# A helical minibinder against a DUF4157 domain

The target was a DUF4157 domain-containing protein from Gemmatimonadota, and the sequence used may represent just one domain of it.

Target sequence: MERSTTQHDAGFVARLVGSLIGRPVALPVDLVRRYPELGEARWRVGGLPPRVGGWCLGQRTVAGITLGRCIWLAPGARVAPELLLHELCHVRQFGRGRAFPFLYVWESLRRGYHQNRFEAEADAFARGVLAERPPA

The site was largely hydrophobic, with several arginines mixed in. The target's helices contributed V13, L16, V17, L20 and I21, a stretch including L48, P49, R51, V52, W55 and C56, and another including F94, P101, F102, V105 and L109. Its strands supplied R42, R44, I65, L67, C70 and W72, and a loop supplied Q59 and R60.

The binder was a 69-residue minibinder with two helices.

Starting sequence: QKLSKKEQKKFLRFIAFLEMTFSFFEIEELLDKIEDEDGDEEEKEIAKERLEQLLEIFMRFFEIIEKNQ

This is the structural model for those sequences.
């Protein structure tokens, strides 16, 4: 699509931000009521982060990716509680200290993505929450 | 220990992921400054300029990803 060369106003910055780092999204109200811990994160849809995550894994995209307190969902991804809770665990892992991204990469290089202990922790967290509070 | 070419590419992908992660932390801080109603307007303008610079970097990443689909 053609790019406007004359527009550097606040509207242009907001559109660029939305295209590159995704747009904020509100989770369904029932889901937040059932799992209020999801409020610990900022939720976004689209942008580059899911595609960069996919690129790192040799895929086109990933369904969700967490950077700091912010979780990106790929466009059209199902809003499944297991995915959301898995990503929330990553928010908590980021919160433990600034070393987490380095530890995660080291673990992935040493043991592979599928055997990464931080991924196993996130899976166990999501399964544990769902066992105690099944989806409605 | 020496890395194979396949392992070197995987390592470079993870380094790029780390760079994006830390750039996003800065982008979040800039957005917080810009949206602070009580913030100094000169500081907000500086933050907007820096945000535009960082978004150009993200746009270049997007172009690379589109070419490598």
């Amino acid at each position: 699509m053609e790019r406007s060369t004359t527009q550097h106003d606040a509207g242009f910055v907001a559109r660029l931000v939305g295209s590159l780092i995704g747009r904020p999204v509100a989770l369904p109200v029932d889901l937040v009521r059932r799992y209020p811990e999801l409020g610990e994160a900022r939720w976004r849809v689209g942008g580059l982060p899911p595609r960069v995550g996919g690129w790192c894994l040799g895929q086109r995209t990933v369904a969700g990716i967490t950077l700091g307190r912010c979780i990106w969902l790929a466009p059209g991804a199902r809003v499944a509680p297991e995915l959301l809770l898995h990503e929330l665990c990553h928010v908590r892992q980021f919160g433990r200290g600034r070393a987490f991204p380095f530890l995660y990469v080291w673990e992935s290089l040493r043991r592979g993505y599928h055997q990464n202990r931080f991924e196993a922790e996130a899976d166990a967290f999501a399964r544990g929450v769902l066992a105690e509070r099944p989806p409605a | 220990q020496k890395l194979s070419k396949k392992e070197q590419k995987k390592f470079l992908r993870f380094i790029a992921f780390l760079e994006m992660t830390f750039s996003f932390f800065e982008i979040e801080e800039l957005l917080d400054k810009i949206e602070d109603e009580d913030g100094d307007e000169e500081e907000k303008e500086i933050a907007k300029e820096r945000l535009e610079q960082l978004l150009e970097i993200f746009m270049r990443f997007f172009e690379i990803i589109e070419k490598n689909q």

Every structure and every change in binding described here was computed, not measured. Each mutant was made from the running best and compared with it. At first this was the starting design, which could not be placed on the target with confidence.

## The binder's two helices

There was reason to expect that F17T, in binder helix 1, made binding weaker. Neither version had a reliable placement on the target, so contacts could not explain the result. Exchanging a large aromatic ring for a small polar side chain may have removed useful hydrophobic surface. The starting design remained the running best.

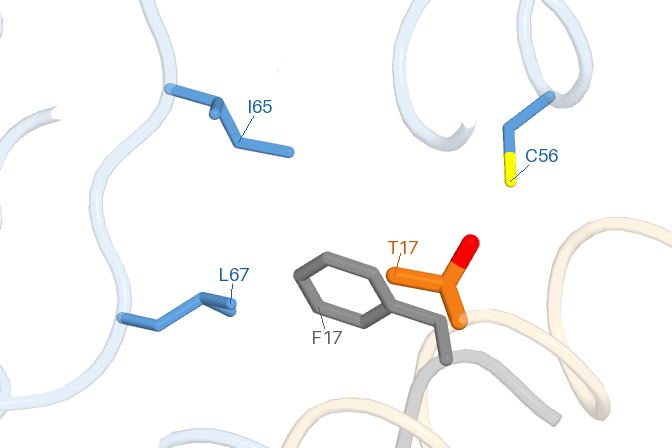
Binder substitution F17T near target C56, I65 and L67, with the old side chain in gray, the new one in orange and target residues in blue. In every panel, a dashed line is a polar contact in that particular model; the discussion ignores those that don't recur across predictions.

When R13Q/F62E was introduced, the prediction was tighter binding. The binder now had a well-defined position on the target. Its Q13, in helix 1, hydrogen-bonded to the backbone of target W55 and lay against W55 and C56. Its E62, in helix 2, rested on target L48 and formed a salt bridge with R51.

Both new side chains made chemical sense: a neutral amide can pair with exposed backbone, and a carboxylate complements an arginine. Because they arrived together, neither could take sole credit. This mutant became the running best.

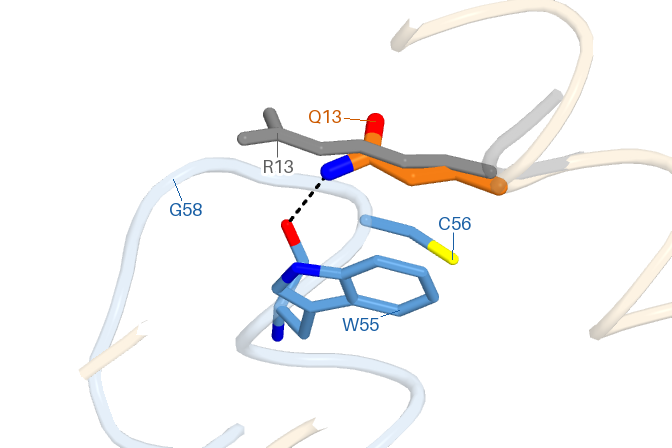
Binder substitution R13Q, with target W55, C56 and G58.

The A16S variant was predicted to keep its affinity. Serine sat against target W55 just as alanine had, suggesting that there was room for a hydroxyl but little to gain from it. Elsewhere, binder Q69 gained a hydrogen bond to the backbone of target Q59, while binder T21 lost contact with target P101. The substitution was not kept.

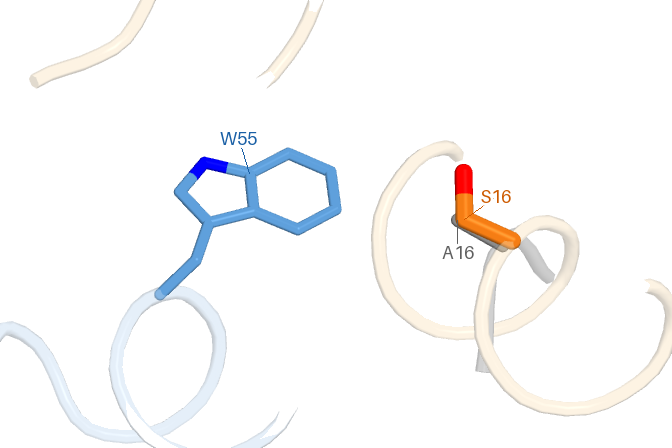
Binder substitution A16S, with target W55.

## Around target L20, L67 and R42

Predicted affinity following M59Q, in helix 2, was maintained. Methionine and glutamine both leaned on target L20. Glutamine is more polar but similar in length, and its methylene groups could plausibly supply the same modest contact. The running best retained M59.

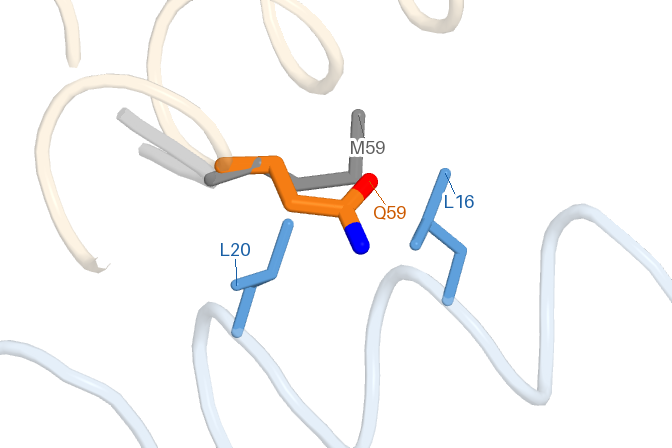
Binder substitution M59Q, with target L16 and L20.

T21I, in helix 1, was expected to make binding weaker. The binder's threonine had nestled against target L67, F94 and P101, whereas with isoleucine the complex could no longer be modelled confidently. A greasier residue might seem suited to such neighbors, but isoleucine is also larger, and the space may have been too tight. T21 stayed.

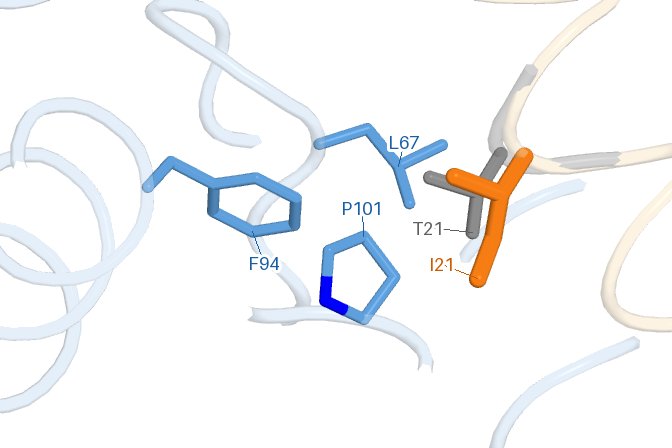
Binder substitution T21I, with target L67, F94 and P101.

With E28M, further along helix 1, the modelled binding tightened. Glutamate had only grazed target R42, R69 and C70, and methionine made similarly faint contact with target I21, R42 and R44, so the contacts did not account for the gain. The glutamate had formed no salt bridge despite the nearby arginines, and an uncharged, flexible side chain may have been easier to accommodate. E28M was carried forward.

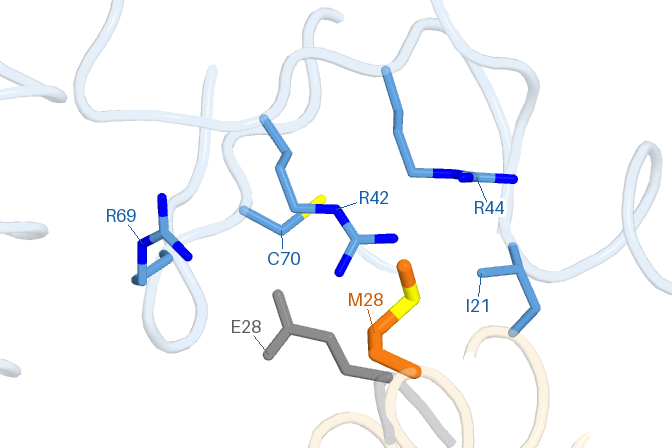
Binder substitution E28M, with target I21, R42, R44, R69 and C70.

## Binder position 13

The Q13Y variant was predicted to lose a great deal of affinity. Glutamine had hydrogen-bonded to the backbone of target W55 while fitting against W55 and C56. With tyrosine, the binder had no dependable placement at all. A bulky, rigid ring probably could not reproduce the amide's geometry, even with a hydroxyl at its tip. The mutant was discarded.

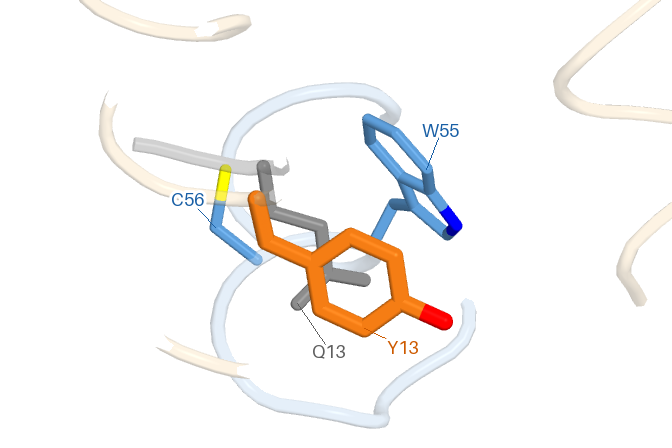
Binder substitution Q13Y, with target W55 and C56.

Computed affinity following Q13G decreased. Glycine merely brushed target W55 and C56, and glutamine's hydrogen bond was gone. Binder K10 also lost its hydrogen bond to the backbone of target C56, and binder L55 came away from target I21. Since glycine cannot crowd anything, the result suggested that glutamine contributed something of its own, although glycine's tendency to destabilize helices may also have mattered. Q13 was retained.

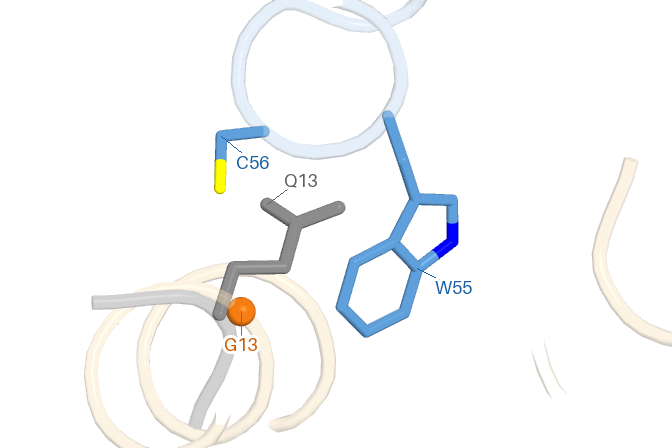
Binder substitution Q13G, with target W55 and C56.

## Along helix 1 and its surroundings

There was reason to expect that F24L/E52Q made binding neither stronger nor weaker. In helix 1, leucine preserved phenylalanine's contacts with target I21, L67 and W72 but no longer reached P49. In helix 2, glutamine stayed against target V13 but gave up glutamate's contact with H8.

Meanwhile, binder M28 settled onto target R44 and binder M59 onto target L20, while binder T21 left target P101. These shifts may have balanced out, with leucine filling most of the ring's hydrophobic role. Neither substitution was kept.

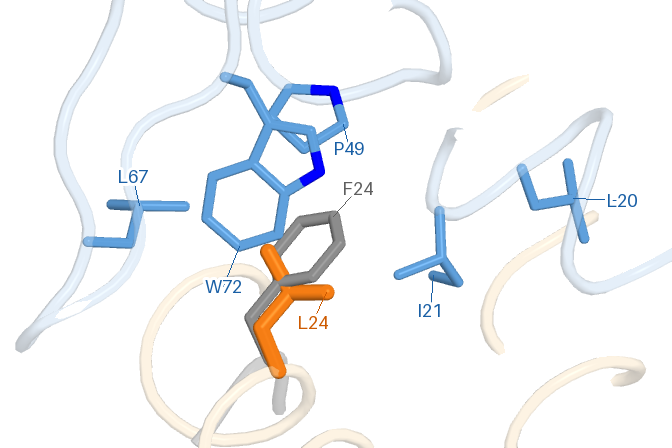
Binder substitution F24L, with target L20, I21, P49, L67 and W72.

When F14Y/T21V was introduced, predicted binding held steady. Tyrosine covered target V105, S108 and L109 as phenylalanine had. Valine kept threonine's contacts with target L67 and P101 but not F94, and binder F22 lost contact with target P101.

Valine is close to threonine in size and shape. Its apparent acceptance, set beside the isoleucine result, suggested that size mattered more than the hydroxyl at binder position 21, though the accompanying F14Y made this less certain. The running best was unchanged.

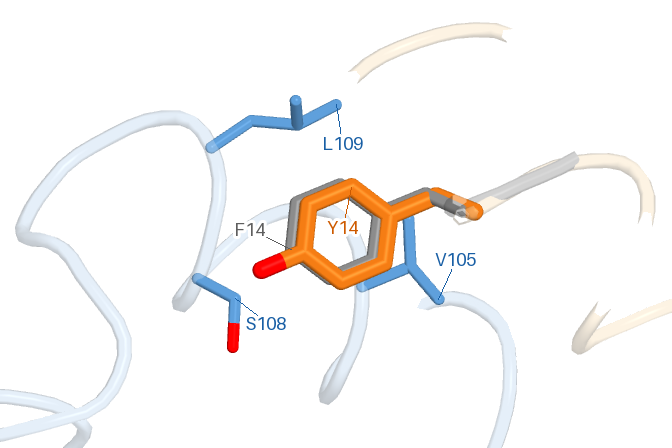
Binder substitution F14Y, with target V105, S108 and L109.

The L12F variant gained affinity in the prediction. Neither leucine nor phenylalanine touched the target consistently in this comparison, so the contacts offered no explanation. An indirect effect on how helix 1 was held was possible but unproven. L12F joined the running best.

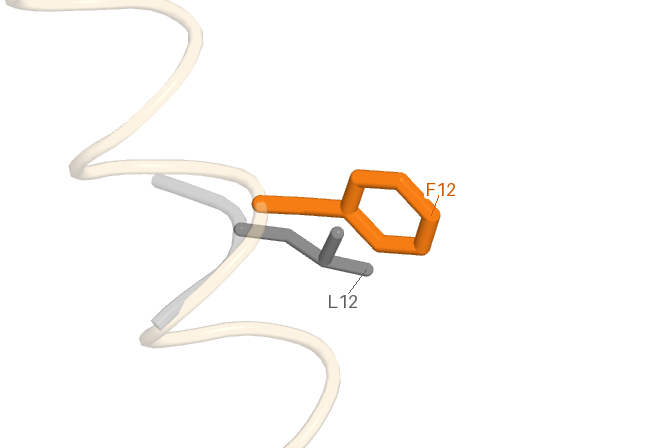
Binder substitution L12F, with no target residue close enough to be drawn.

Predicted affinity following Q13F fell sharply. Phenylalanine still lay on target W55, but it lost glutamine's backbone hydrogen bond and its contact with C56. Binder K10 no longer bonded to the backbone of target C56, and binder A16 lifted off target W55. As with tyrosine, an aromatic ring seemed a poor replacement for a slender polar group, and here the disturbance spread to adjacent turns of the helix. Glutamine stayed.

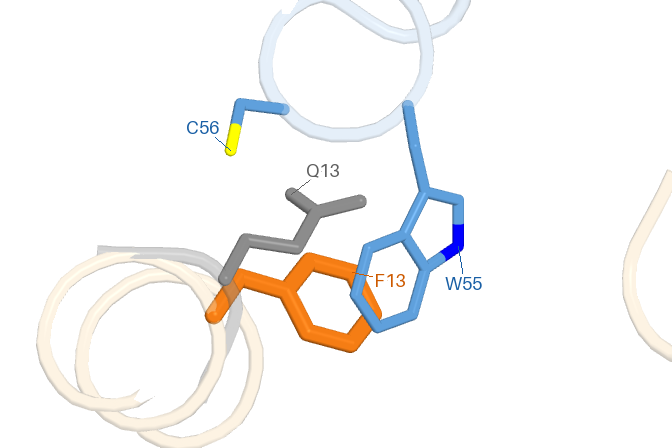
Binder substitution Q13F, with target W55 and C56.

F25K was expected to make binding stronger. The binder's phenylalanine had rested on target L67, G68 and F94, whereas lysine had no lasting contact with the target. Binder M28 now lay against target R44 and W72, while binder T21 lost target L67 and binder E52 lost target H8.

One reading was that removing the ring let this end of helix 1 seat differently, to the benefit of M28, with lysine comfortable in solvent. A hydrophobic contact was evidently not always worth preserving. F25K was carried forward.

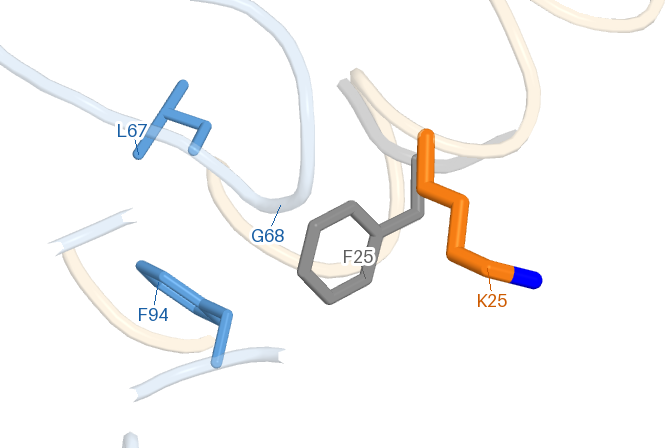
Binder substitution F25K, with target L67, G68 and F94.

## Helix 2 and the patch around target W55

When Q13E/E66D was introduced, the prediction was much looser binding. Glutamate at binder position 13 still fitted against target W55 and C56, but the backbone hydrogen bond disappeared. In helix 2, the shorter aspartate preserved the salt bridge that E66 had made with target R51.

Glutamate has nearly glutamine's shape but lacks its amide hydrogens, so it cannot donate a bond to a backbone carbonyl, and its charge is costly to bury. That made Q13E the likelier cause, in line with the other position 13 mutants, but E66D was not tested separately. Both were dropped.

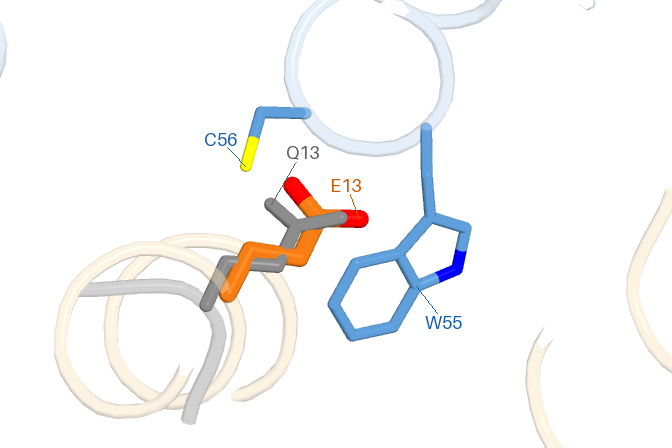
Binder substitution Q13E, with target W55 and C56.

The F58W/M59A variant was predicted to lose much of its affinity. In helix 2, phenylalanine had touched target L48, and tryptophan spread over L20, I21, L48 and P49. Alanine gave up methionine's contact with target L16 and scarcely reached L20.

Contacts shifted in helix 1 as well. Binder F17, M20 and F24 gained target P101, L48 and C70, respectively. However, binder K10 lost its hydrogen bond to target C56, binder A16 left target W55, and binder F24 left target P49. The larger ring may have wedged the binder out of position, though this mutant alone could not separate the two substitutions. It was rejected.

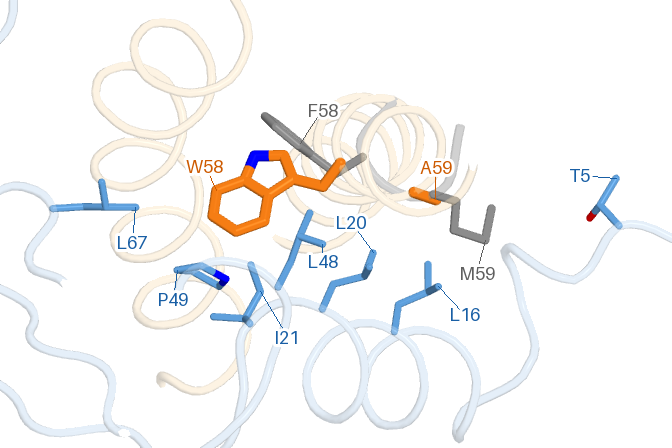
Binder substitutions F58W/M59A, with target residues including L16, L20, I21, L48 and P49.

Computed affinity following I65V, in helix 2, was maintained. Isoleucine had touched target V52 and W55, and the shorter valine reached only W55. Binder F61 gained contact with target L48 and binder F22 with target P101, perhaps compensating for the missing carbon. The running best kept I65.

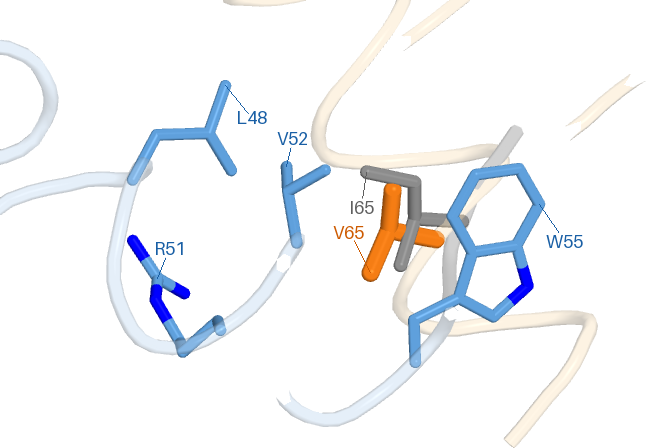
Binder substitution I65V, with target L48, R51, V52 and W55.

There was reason to expect that M59A on its own left binding neither stronger nor weaker. Again, methionine's contact with target L16 gave way to a glancing one with L20. Together with M59Q, this suggested that binder position 59 contributed little. It also pointed to F58W, alone or in combination with the alanine, as the source of the double mutant's large predicted loss. M59A was not adopted.

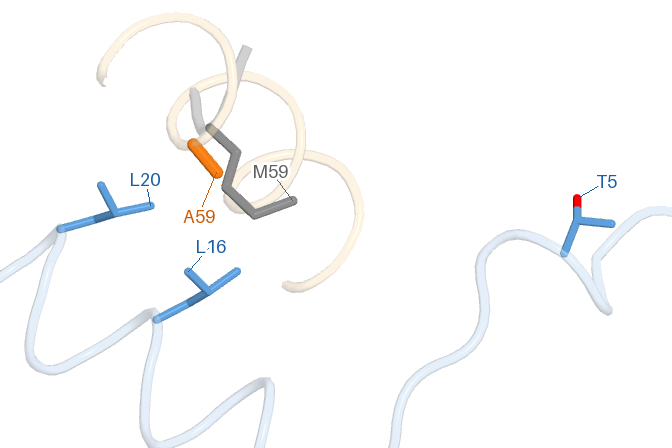
Binder substitution M59A, with target T5, L16 and L20.

## The whole interface

The best design overall carried L12F/R13Q/F25K/E28M/F62E. It was predicted to bind far better than the starting design, and its interface was modelled with confidence.

Final sequence: QKLSKKEQKKFFQFIAFLEMTFSFKEIMELLDKIEDEDGDEEEKEIAKERLEQLLEIFMRFEEIIEKNQ

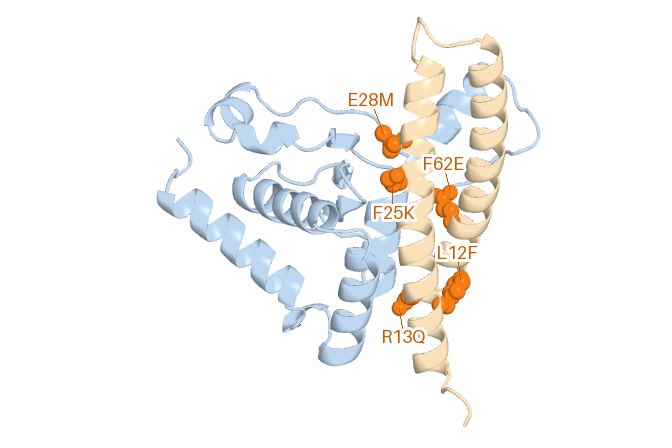
The final complex, with the target in pale blue, the binder in pale orange and side chains that differ from the start as orange spheres.

## What the predictions favored

The clearest preference was for glutamine at binder position 13, hydrogen-bonded to the backbone of target W55, with binder K10 bonded to the backbone of target C56 beside it. Binder F12, A16, F61, I65 and Q69 also surrounded target W55 in the final model.

Hydrophobic side chains carried most of the remaining interface. In helix 1, binder F14, F17, L18 and F22 covered the target helix running from P101 to L109, while binder M20 and F24 met target P49 and L67. In helix 2, binder L55 lay on target L16, L20 and I21, and binder F58 on target L48. Acidic residues paired with the target's arginines: binder E62 and E66 with R51, and binder D32 with R42.

The predictions also favored phenylalanine over leucine at binder position 12, a small side chain at 21, lysine over phenylalanine at 25, and methionine over glutamate at 28. Positions 16, 59 and 65 tolerated the changes tried. The choices to avoid were aromatic residues, glycine and probably glutamate at 13, threonine at 17, isoleucine at 21, and probably tryptophan at 58. Overall, the models favored hydrophobic side chains sized to their spaces, arranged so that the hydrogen bonds to the target's backbone stayed intact.